The target is a phosphoglycerate/bisphosphoglycerate mutase from an unclassified Marinomonas, possibly one domain of it: MTQARLLGEYFKVNEISFDQIICGTQVRHKQSAQHFLSGYHTQDSDSDLPITYLKEFNEYNFEAIIKAYLKCHPAKKQEAYSNKDLIRLLKDSLTSWSQDELSHNSVSHDPLSHGKFNELDESWAQFQQRIHKGLLKLQSDFSQSDTLIFTSGGPIAQIVSQILNIPTKNCIELNLSIQNTAITQCICQQDSIRLDSFNSTSHLDAPKQKTLRSFS
The starting binder is a 63-residue minibinder: MRRIYTSIPPAAEEPVPDVDLEELTREELQEVGGQIINNLDGEAGSDEEQSKFAQIMQLLLAS

Predicted structure:
């Protein structure tokens, strides 16, 4: 979590203020917030920043999506995957999921199935809807608060894609390109959200910090 | 007018040199995989992280 601590230090040094944290409920989201705060507060004595945990900002289940894809395409299953094969498999699985081509919540008509009919726990549309619901909560419950959200690449790419009406194919490309600890900034007014910057790693661009990018 | 900042967890917190991926739970494998999955198609990902992600996926898919 060196990068998350550096992000906290960057916010402090540059006097970037905010009023609250929203955090996904996954372990990596909570850990990132903790390490960020260690850099942001250099002293742990005044950590009164409110933190709200929202599952709406959790990452999608990449394992379930890939498994559902391989059930639809058993010939693509391999004993071992090279890095290129894996990236291709991940991209193909996400693309198929985004086109509603994977089964979810469907029941097999074969009564001998082992009860694993629904390995996919959400459709692409359901994923889009929960990210949208999270944004609505920000607009309704936090209308006058600057907010820092600890989440993952999938939710960030979806937020940006909803703001800019980005086609689904390009949303997946955005998702896979987002760097760890990268900052995406939006400006929110009552009825609109505008993208201000995407995938910024300025906190890593200080002299002699190119090696920190290699940690990702 | 309000600002919204988002951030992603780092790909790796520390090297886990003695952790056998085969000893991790499914939930732990998903968590480590989720930390690495971003930037796999970019220049920021290391060969070591890409190999670790492939190993994680093989374990998850075998279960």
């Amino acid at each position: 979590m060196t990068q998350a601590r550096l992000l906290g230090e960057y916010f402090k040094v540059n006097e970037i203020s905010f009023d609250q944290i929203i955090c996904g409920t996954q372990v990596r989201h909570k850990q990132s917030a903790q390490h960020f705060l260690s850099g942001y507060h250099t002293q742990d004595s005044d950590s009164d920043l409110p933190i709200t945990y929202l599952k709406e900002f959790n990452e999608y289940n990449f394992e379930a999506i890939i498994k559902a894809y391989l059930k639809c395409h058993p010939a693509k299953k391999q004993e071992a995957y090279s890095n290129k094969d894996l990236i291709r498999l991940l991209k193909d699985s996400l693309t198929s999921w985004s086109q509603d081509e994977l089964s979810h919540n469907s029941v097999s008509h074969d009564p001998l199935s082992h009860g694993k009919f629904n390995e996919l726990d959400e459709s692409w549309a359901q994923f889009q809807q929960r990210i949208h619901k999270g944004l609505l909560k920000l607009q309704s419950d936090f209308s006058q608060s600057d907010t820092l959200i600890f989440t993952s690449g999938g939710p960030i790419a979806q937020i940006v894609s909803q703001i800019l009406n980005i086609p689904t194919k390009n949303c997946i490309e955005l998702n896979l390109s987002i760097q760890n600890t990268a900052i995406t900034q939006c400006i929110c007014q009552q009825d609109s959200i505008r993208l201000d910057s995407f995938n910024s790693t300025s906190h890593l661009d200080a002299p002699k910090q190119k090696t920190l990018r290699s940690f990702s | 007018m309000r600002r919204i900042y988002t951030s992603i967890p780092p790909a790796a917190e520390e090297p886990v040199p003695d952790v056998d991926l085969e000893e991790l739970t499914r939930e732990e494998l998903q968590e480590v995989g989720g930390q690495i999955i971003n930037n796999l198609d970019g220049e920021a990902g290391s060969d070591e992280e890409q190999s670790k992600f492939a190993q994680i996926m093989q374990l998850l898919l075998a279960s």

The binder's first strand (residues 1 to 7) lies between two target strands, T147 to T151 and T184 to C188, and exchanges backbone hydrogen bonds with both. The loop that follows crosses a largely polar stretch of the target around S152 and Q179 to T181. The binder's two helices cover target helices that present greasy residues (F62, I66, L86, I87, L90) beside charged ones (R28, E63, K67, K91). All structures and binding outcomes described here are the output of a structure prediction model, not laboratory measurements. Each variant is compared with the best design so far, called the reference; at first this is the starting binder.

T6L+S7T / the target: predicted favorable. The pair becomes the reference. Both residues sit near the end of the binder's strand. T6 touches I156 and hydrogen-bonds through its side chain to the backbone of T184; L6 gives up that side-chain bond, keeps the backbone pairing, and packs against I149, T151, I156 and T184. S7 rests on F150, while T7 also reaches the target's L7 and bonds to the backbone of T181 and A182. The added greasy contact probably helps, but the two replacements are not separated here.

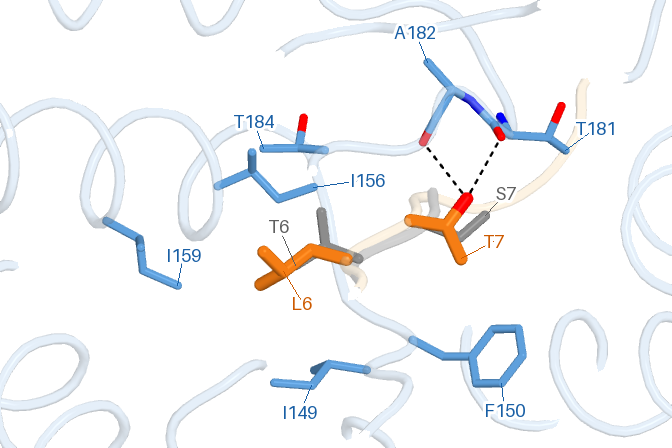
Close-up of T6L and S7T, with the old side chains in gray, the new ones in orange and target residues, including I149, F150, I156 and T184, in blue. Dashes in these pictures mark polar contacts in a single prediction; a bond that most other predictions lack is treated as absent in the text.

L6S+L29F appears to impair predicted binding to the target, and the reference stands. L6 fills a greasy spot between I149 and I156, whereas L29, on the first helix, only grazes F62. The model settles on no reliable placement for either new side chain, so the contacts cannot explain the result. Serine is small and polar, which plausibly suits the spot at 6 poorly, though L29F may contribute.

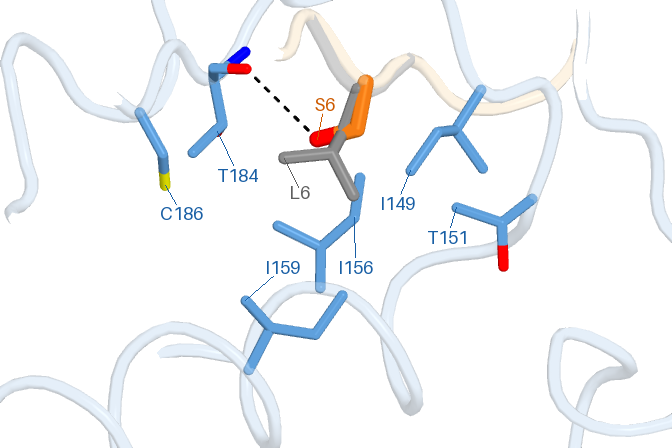
Close-up of L6S, with target residues I149, T151, I156, I159, T184 and C186.

When introduced into this binder, R26A has no clear effect on predicted binding to the target; the reference is unchanged. R26, on the first helix, forms a salt bridge with E63 but also lies close to K67, which carries the same charge. A26 makes no lasting contact with the target. Perhaps the attraction and the repulsion roughly cancel, so that little is lost with the arginine.

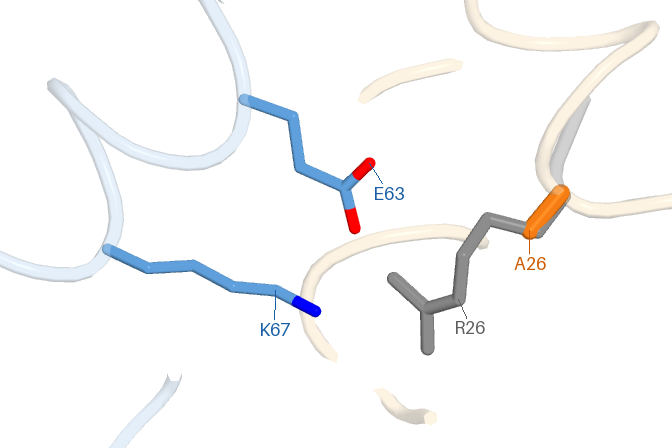
Close-up of R26A, with target residues E63 and K67.

L6G+P9R is predicted to be, relative to the reference, detrimental to binding the target, and is not carried forward. G6 merely brushes I149, I156, A182 and T184, and its backbone pairing with T184 disappears. In the loop, P9 packs against R28 and H29 and bonds through its backbone to N180; R9 keeps only a hydrogen bond to N180. Glycine has no side chain to fill the greasy spot, a likely part of the loss, but P9R cannot be excluded.

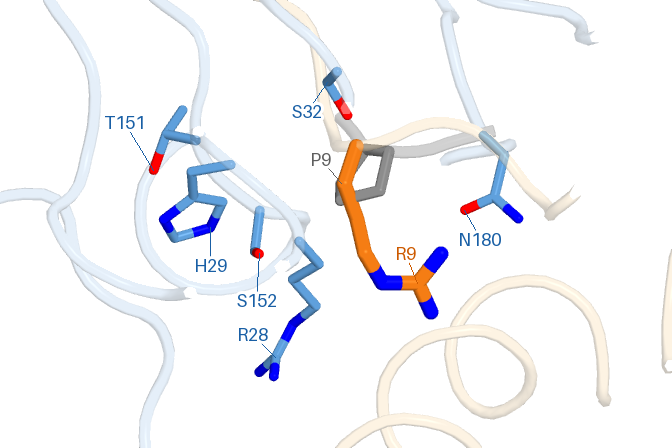
Close-up of P9R, with target residues R28, H29, S32, T151, S152 and N180.

Given I8N, the model would expect binding that is improved, and this variant becomes the reference. I8, just after the strand, packs against T151, S152, I156, I178, Q179 and N180. N8 touches fewer residues, S152 and N180, but its side chain hydrogen-bonds to N180 and to the backbone of T181, while the backbone pairing with T181 remains. As a single replacement it earns the credit itself: a polar side chain seems better matched to this polar part of the target.

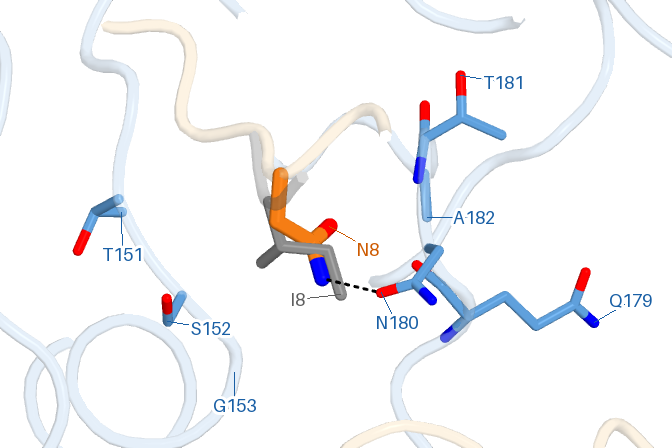
Close-up of I8N, with target residues including S152, Q179, N180 and T181.

Summed up in a word, Q58W+L60Y is predicted to be worse, and the reference stays. Both positions are on the second helix. The side chain of Q58 bonds to the backbone of E79 and Y81; W58 bonds to that of Q78 instead and packs against E79 and Y81. L60 packs on F62 and E63, whereas the binder's Y60 holds E63 by packing and a hydrogen bond but loses F62. That lost greasy contact may matter, though the pair does not show which replacement does the harm.

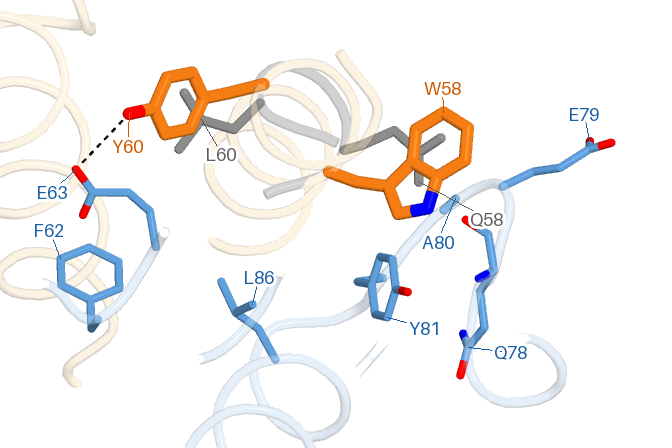
Close-up of Q58W and L60Y, with target residues including F62, E63, Q78, E79 and Y81.

P10I / the target: no clear effect predicted, and the reference is kept. P10, in the loop, packs against Q3 and N180 and pairs through its backbone with A4, and I10 does exactly the same. Nearby, N8 exchanges its bonds to N180 and the T181 backbone for one to the backbone of Q179, apparently at little cost. The unchanged contacts at position 10 fit the neutral outcome.

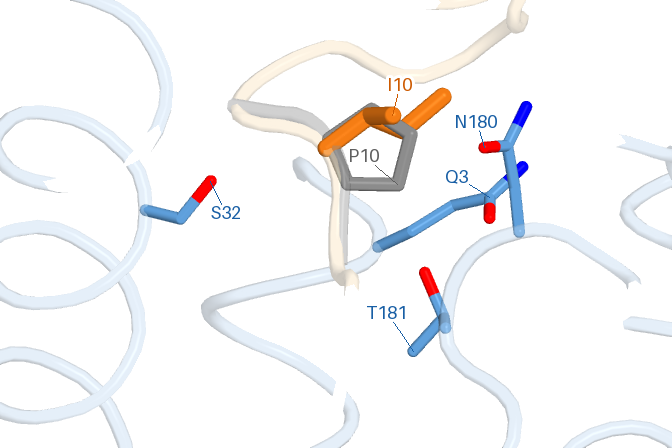
Close-up of P10I, with target residues Q3, S32, N180 and T181.

I37Y appears to impair predicted binding to the target, so I37 remains in the reference. On the first helix, I37 packs against F62 and L90. Y37 keeps both, adds Y60 and L94, and hydrogen-bonds to the target's Y60. Elsewhere, the salt bridge between the binder's R3 and D196 is lost. The local contacts alone would suggest a gain; tyrosine's extra bulk and polar hydroxyl may simply fit this greasy spot less well.

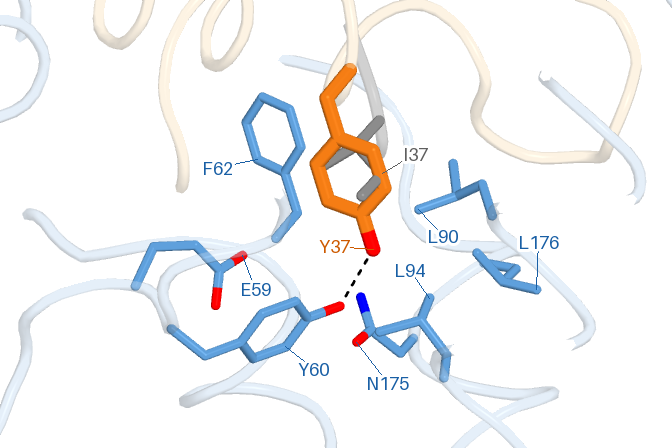
Close-up of I37Y, with target residues including Y60, F62, L90 and L94.

When introduced into this binder, R2K+A12S impairs predicted binding to the target, and neither replacement is retained. On the strand, the side chain of R2 bonds to the backbone of L138, F142 and S143. K2 has none of these bonds, though it still packs on S143, S145 and C188 and pairs with C188. In the loop, A12 pairs through its backbone with Q3, while S12 has no stable contact. Fewer hydrogen bonds at both positions may explain the result, without showing which matters more.

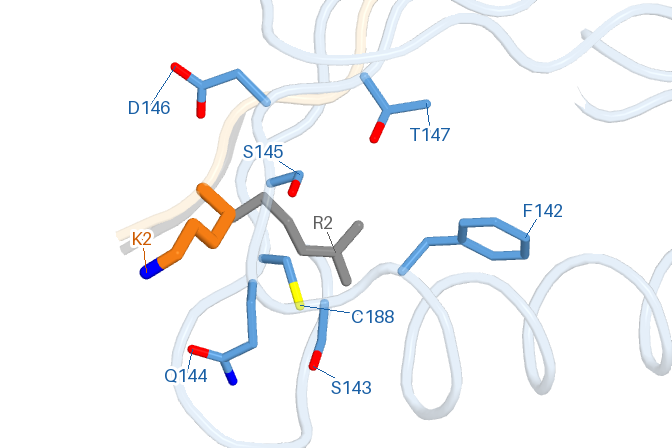
Close-up of R2K, with target residues including F142, S143, Q144, S145 and C188.

G34L+N39L is predicted to be, relative to the reference, detrimental to binding the target, and the reference stands. G34, on the first helix, skims R28 and F62; L34 packs on E59 and F62. At the helix's end, N39 packs on Q179 and its side chain bonds to the backbone of N180, whereas L39 only packs on N180. Leucine's side chain cannot hydrogen-bond, a plausible cost at 39, but the share of G34L is unknown.

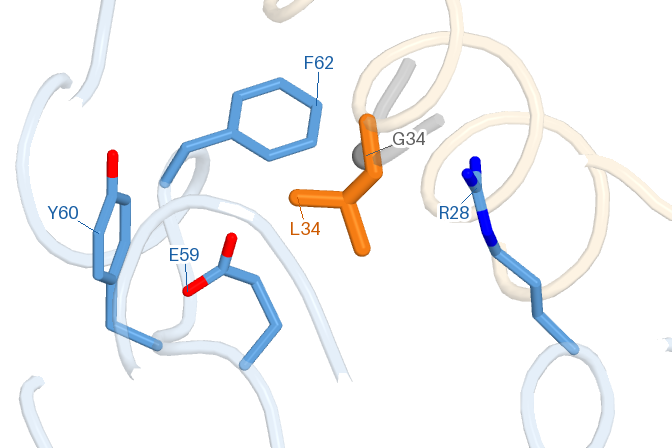
Close-up of G34L, with target residues R28, E59, Y60 and F62.

Given N38Y+A54L, the model would expect binding that is greatly diminished, and the reference is unchanged. N38, late in the first helix, bonds through its side chain to the backbone of G153. Y38 loses that bond and only skirts L176 and I178. On the second helix, A54 and L54 both pack on N83 and L86. The large tyrosine may be too bulky for its place, though the extra size of L54 could also play a part.

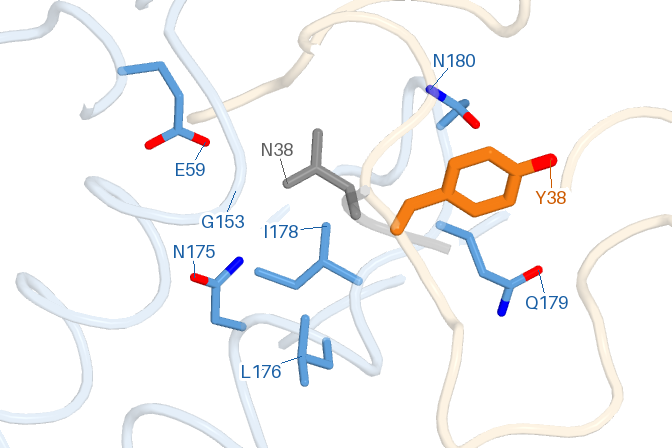
Close-up of N38Y, with target residues including G153, L176, I178 and N180.

In a word, F53L+M57I is predicted to be better, and the pair joins the reference. Both positions face the target from the second helix. F53 packs on F62 and L90, whereas L53 packs on I87. M57 touches F62, I66 and L86; I57 keeps I66 and L86 and takes up L90. The surface stays greasy, and the smaller L53 may allow a closer fit, but the contacts do not settle this or divide the credit.

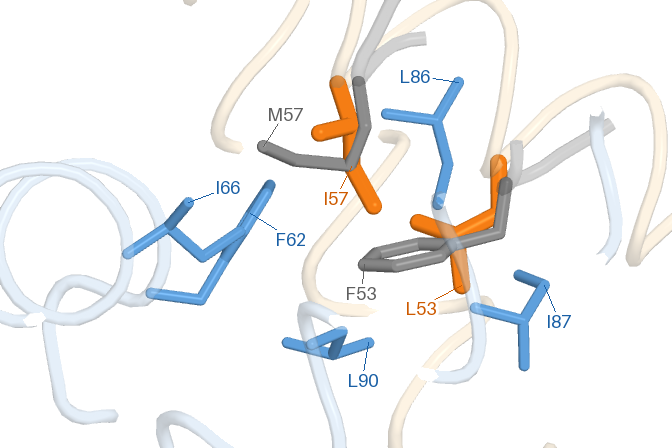
Close-up of F53L and M57I, with target residues F62, I66, L86, I87 and L90.

L6A+L29A / the target: predicted unfavorable, and the reference holds. L6 now packs on I149, I156, I159 and T184. A6 keeps the backbone pairing with T184 but packs only on I156. L29 and A29 both just graze F62. The smaller side chain at 6 is the likelier cause, since contact at 29 hardly changes, yet the replacements are not tested apart.

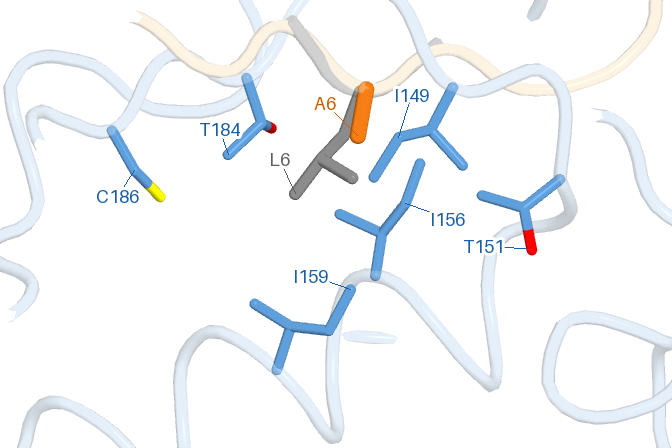
Close-up of L6A, with target residues including I149, I156, I159 and T184.

R2K+G34H appears to have no clear effect on predicted binding to the target, and the reference stays as it is. In the present reference, R2 packs on S143, Q144, S145 and C188 without side-chain hydrogen bonds. K2 holds the first three, bonds to the backbone of Q144 and keeps the pairing with C188. H34 packs on E59, Y60 and F62 and bonds to the backbone of Y60. Meanwhile E31 loses its salt bridge with R28, and Q35 its contacts with N180. These gains and losses may offset one another.

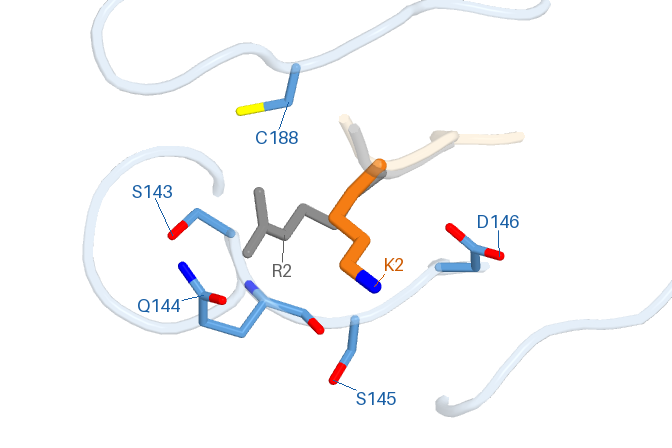
Close-up of R2K, with target residues S143, Q144, S145, D146 and C188.

When introduced into this binder, P9S impairs predicted binding to the target, so P9 stays. In this reference, P9 packs on A4, the target's L7, S32, F150 and T181, and its backbone bonds to S32. S9 packs only on H29, while forming hydrogen bonds with the backbone of T151. Here the replacement stands alone. The smaller, polar serine gives up much of the packing, and its new bonds seemingly do not compensate.

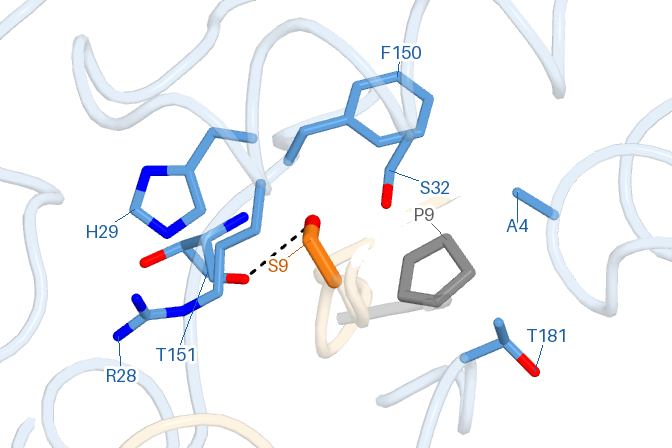
Close-up of P9S, with target residues including A4, H29, S32, F150 and T151.

P10I is predicted to be, relative to the reference, neutral for binding the target, even with L53 and I57 now in place; the reference is not updated. I10 again reproduces the contacts of P10 with Q3, N180 and A4. Q35 loses its contacts with N180, as it does alongside R2K+G34H, again without a clear penalty. Shape at position 10 seems to matter little as long as these contacts persist.

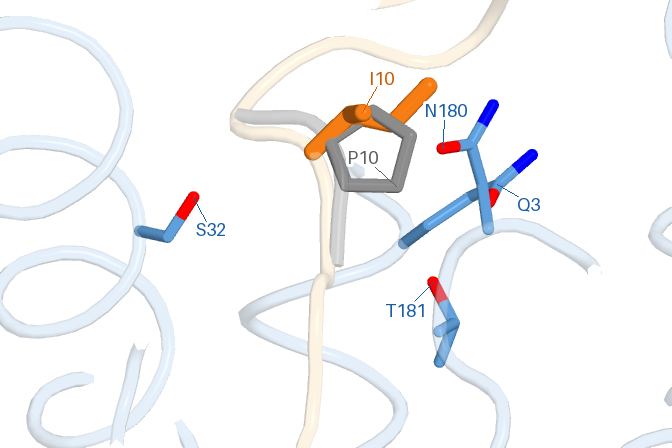
Close-up of P10I in the later reference, with target residues Q3, S32, N180 and T181.

The best design overall is therefore the starting binder carrying T6L, S7T, I8N, F53L and M57I, and it is predicted to bind far better than the start: MRRIYLTNPPAAEEPVPDVDLEELTREELQEVGGQIINNLDGEAGSDEEQSKLAQIIQLLLAS

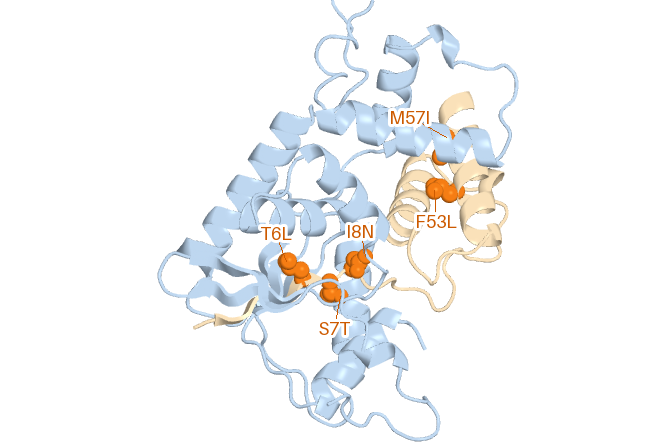
The whole final complex, with the target in pale blue, the binder in pale orange and the side chains that differ from the start as orange spheres.

Taken together, the predictions favor a binder whose strand pairs with both target strands and whose position 6 carries a sizeable greasy side chain against I149, I156 and I159. Serine, glycine and alanine there all appear in weaker variants, though always with a second replacement. T7 is supported only together with L6. Position 8 favors a polar side chain that can bond to N180 or nearby backbone, and this rests on a single replacement. Position 9 favors proline: serine alone is worse, and arginine appears in a weaker pair. Position 10 accepts proline or isoleucine.

On the helices, I37 is preferred to tyrosine against F62 and L90, and leucine at 53 with isoleucine at 57 suits the greasy patch of I66, L86, I87 and L90. L60 is best left in place, as are N38 and N39, whose side chains bond to target backbone, although the evidence for all three comes from paired replacements. Some positions are more forgiving or unresolved. R26 looks dispensable despite its salt bridge, and lysine at 2 is neutral in one pair and part of a weaker one in another. The things to avoid are small or polar residues in the greasy spot at 6, and bulky aromatic ones where the helices already fit closely. A longer list of contacts is no guarantee of a better prediction, as I37Y shows.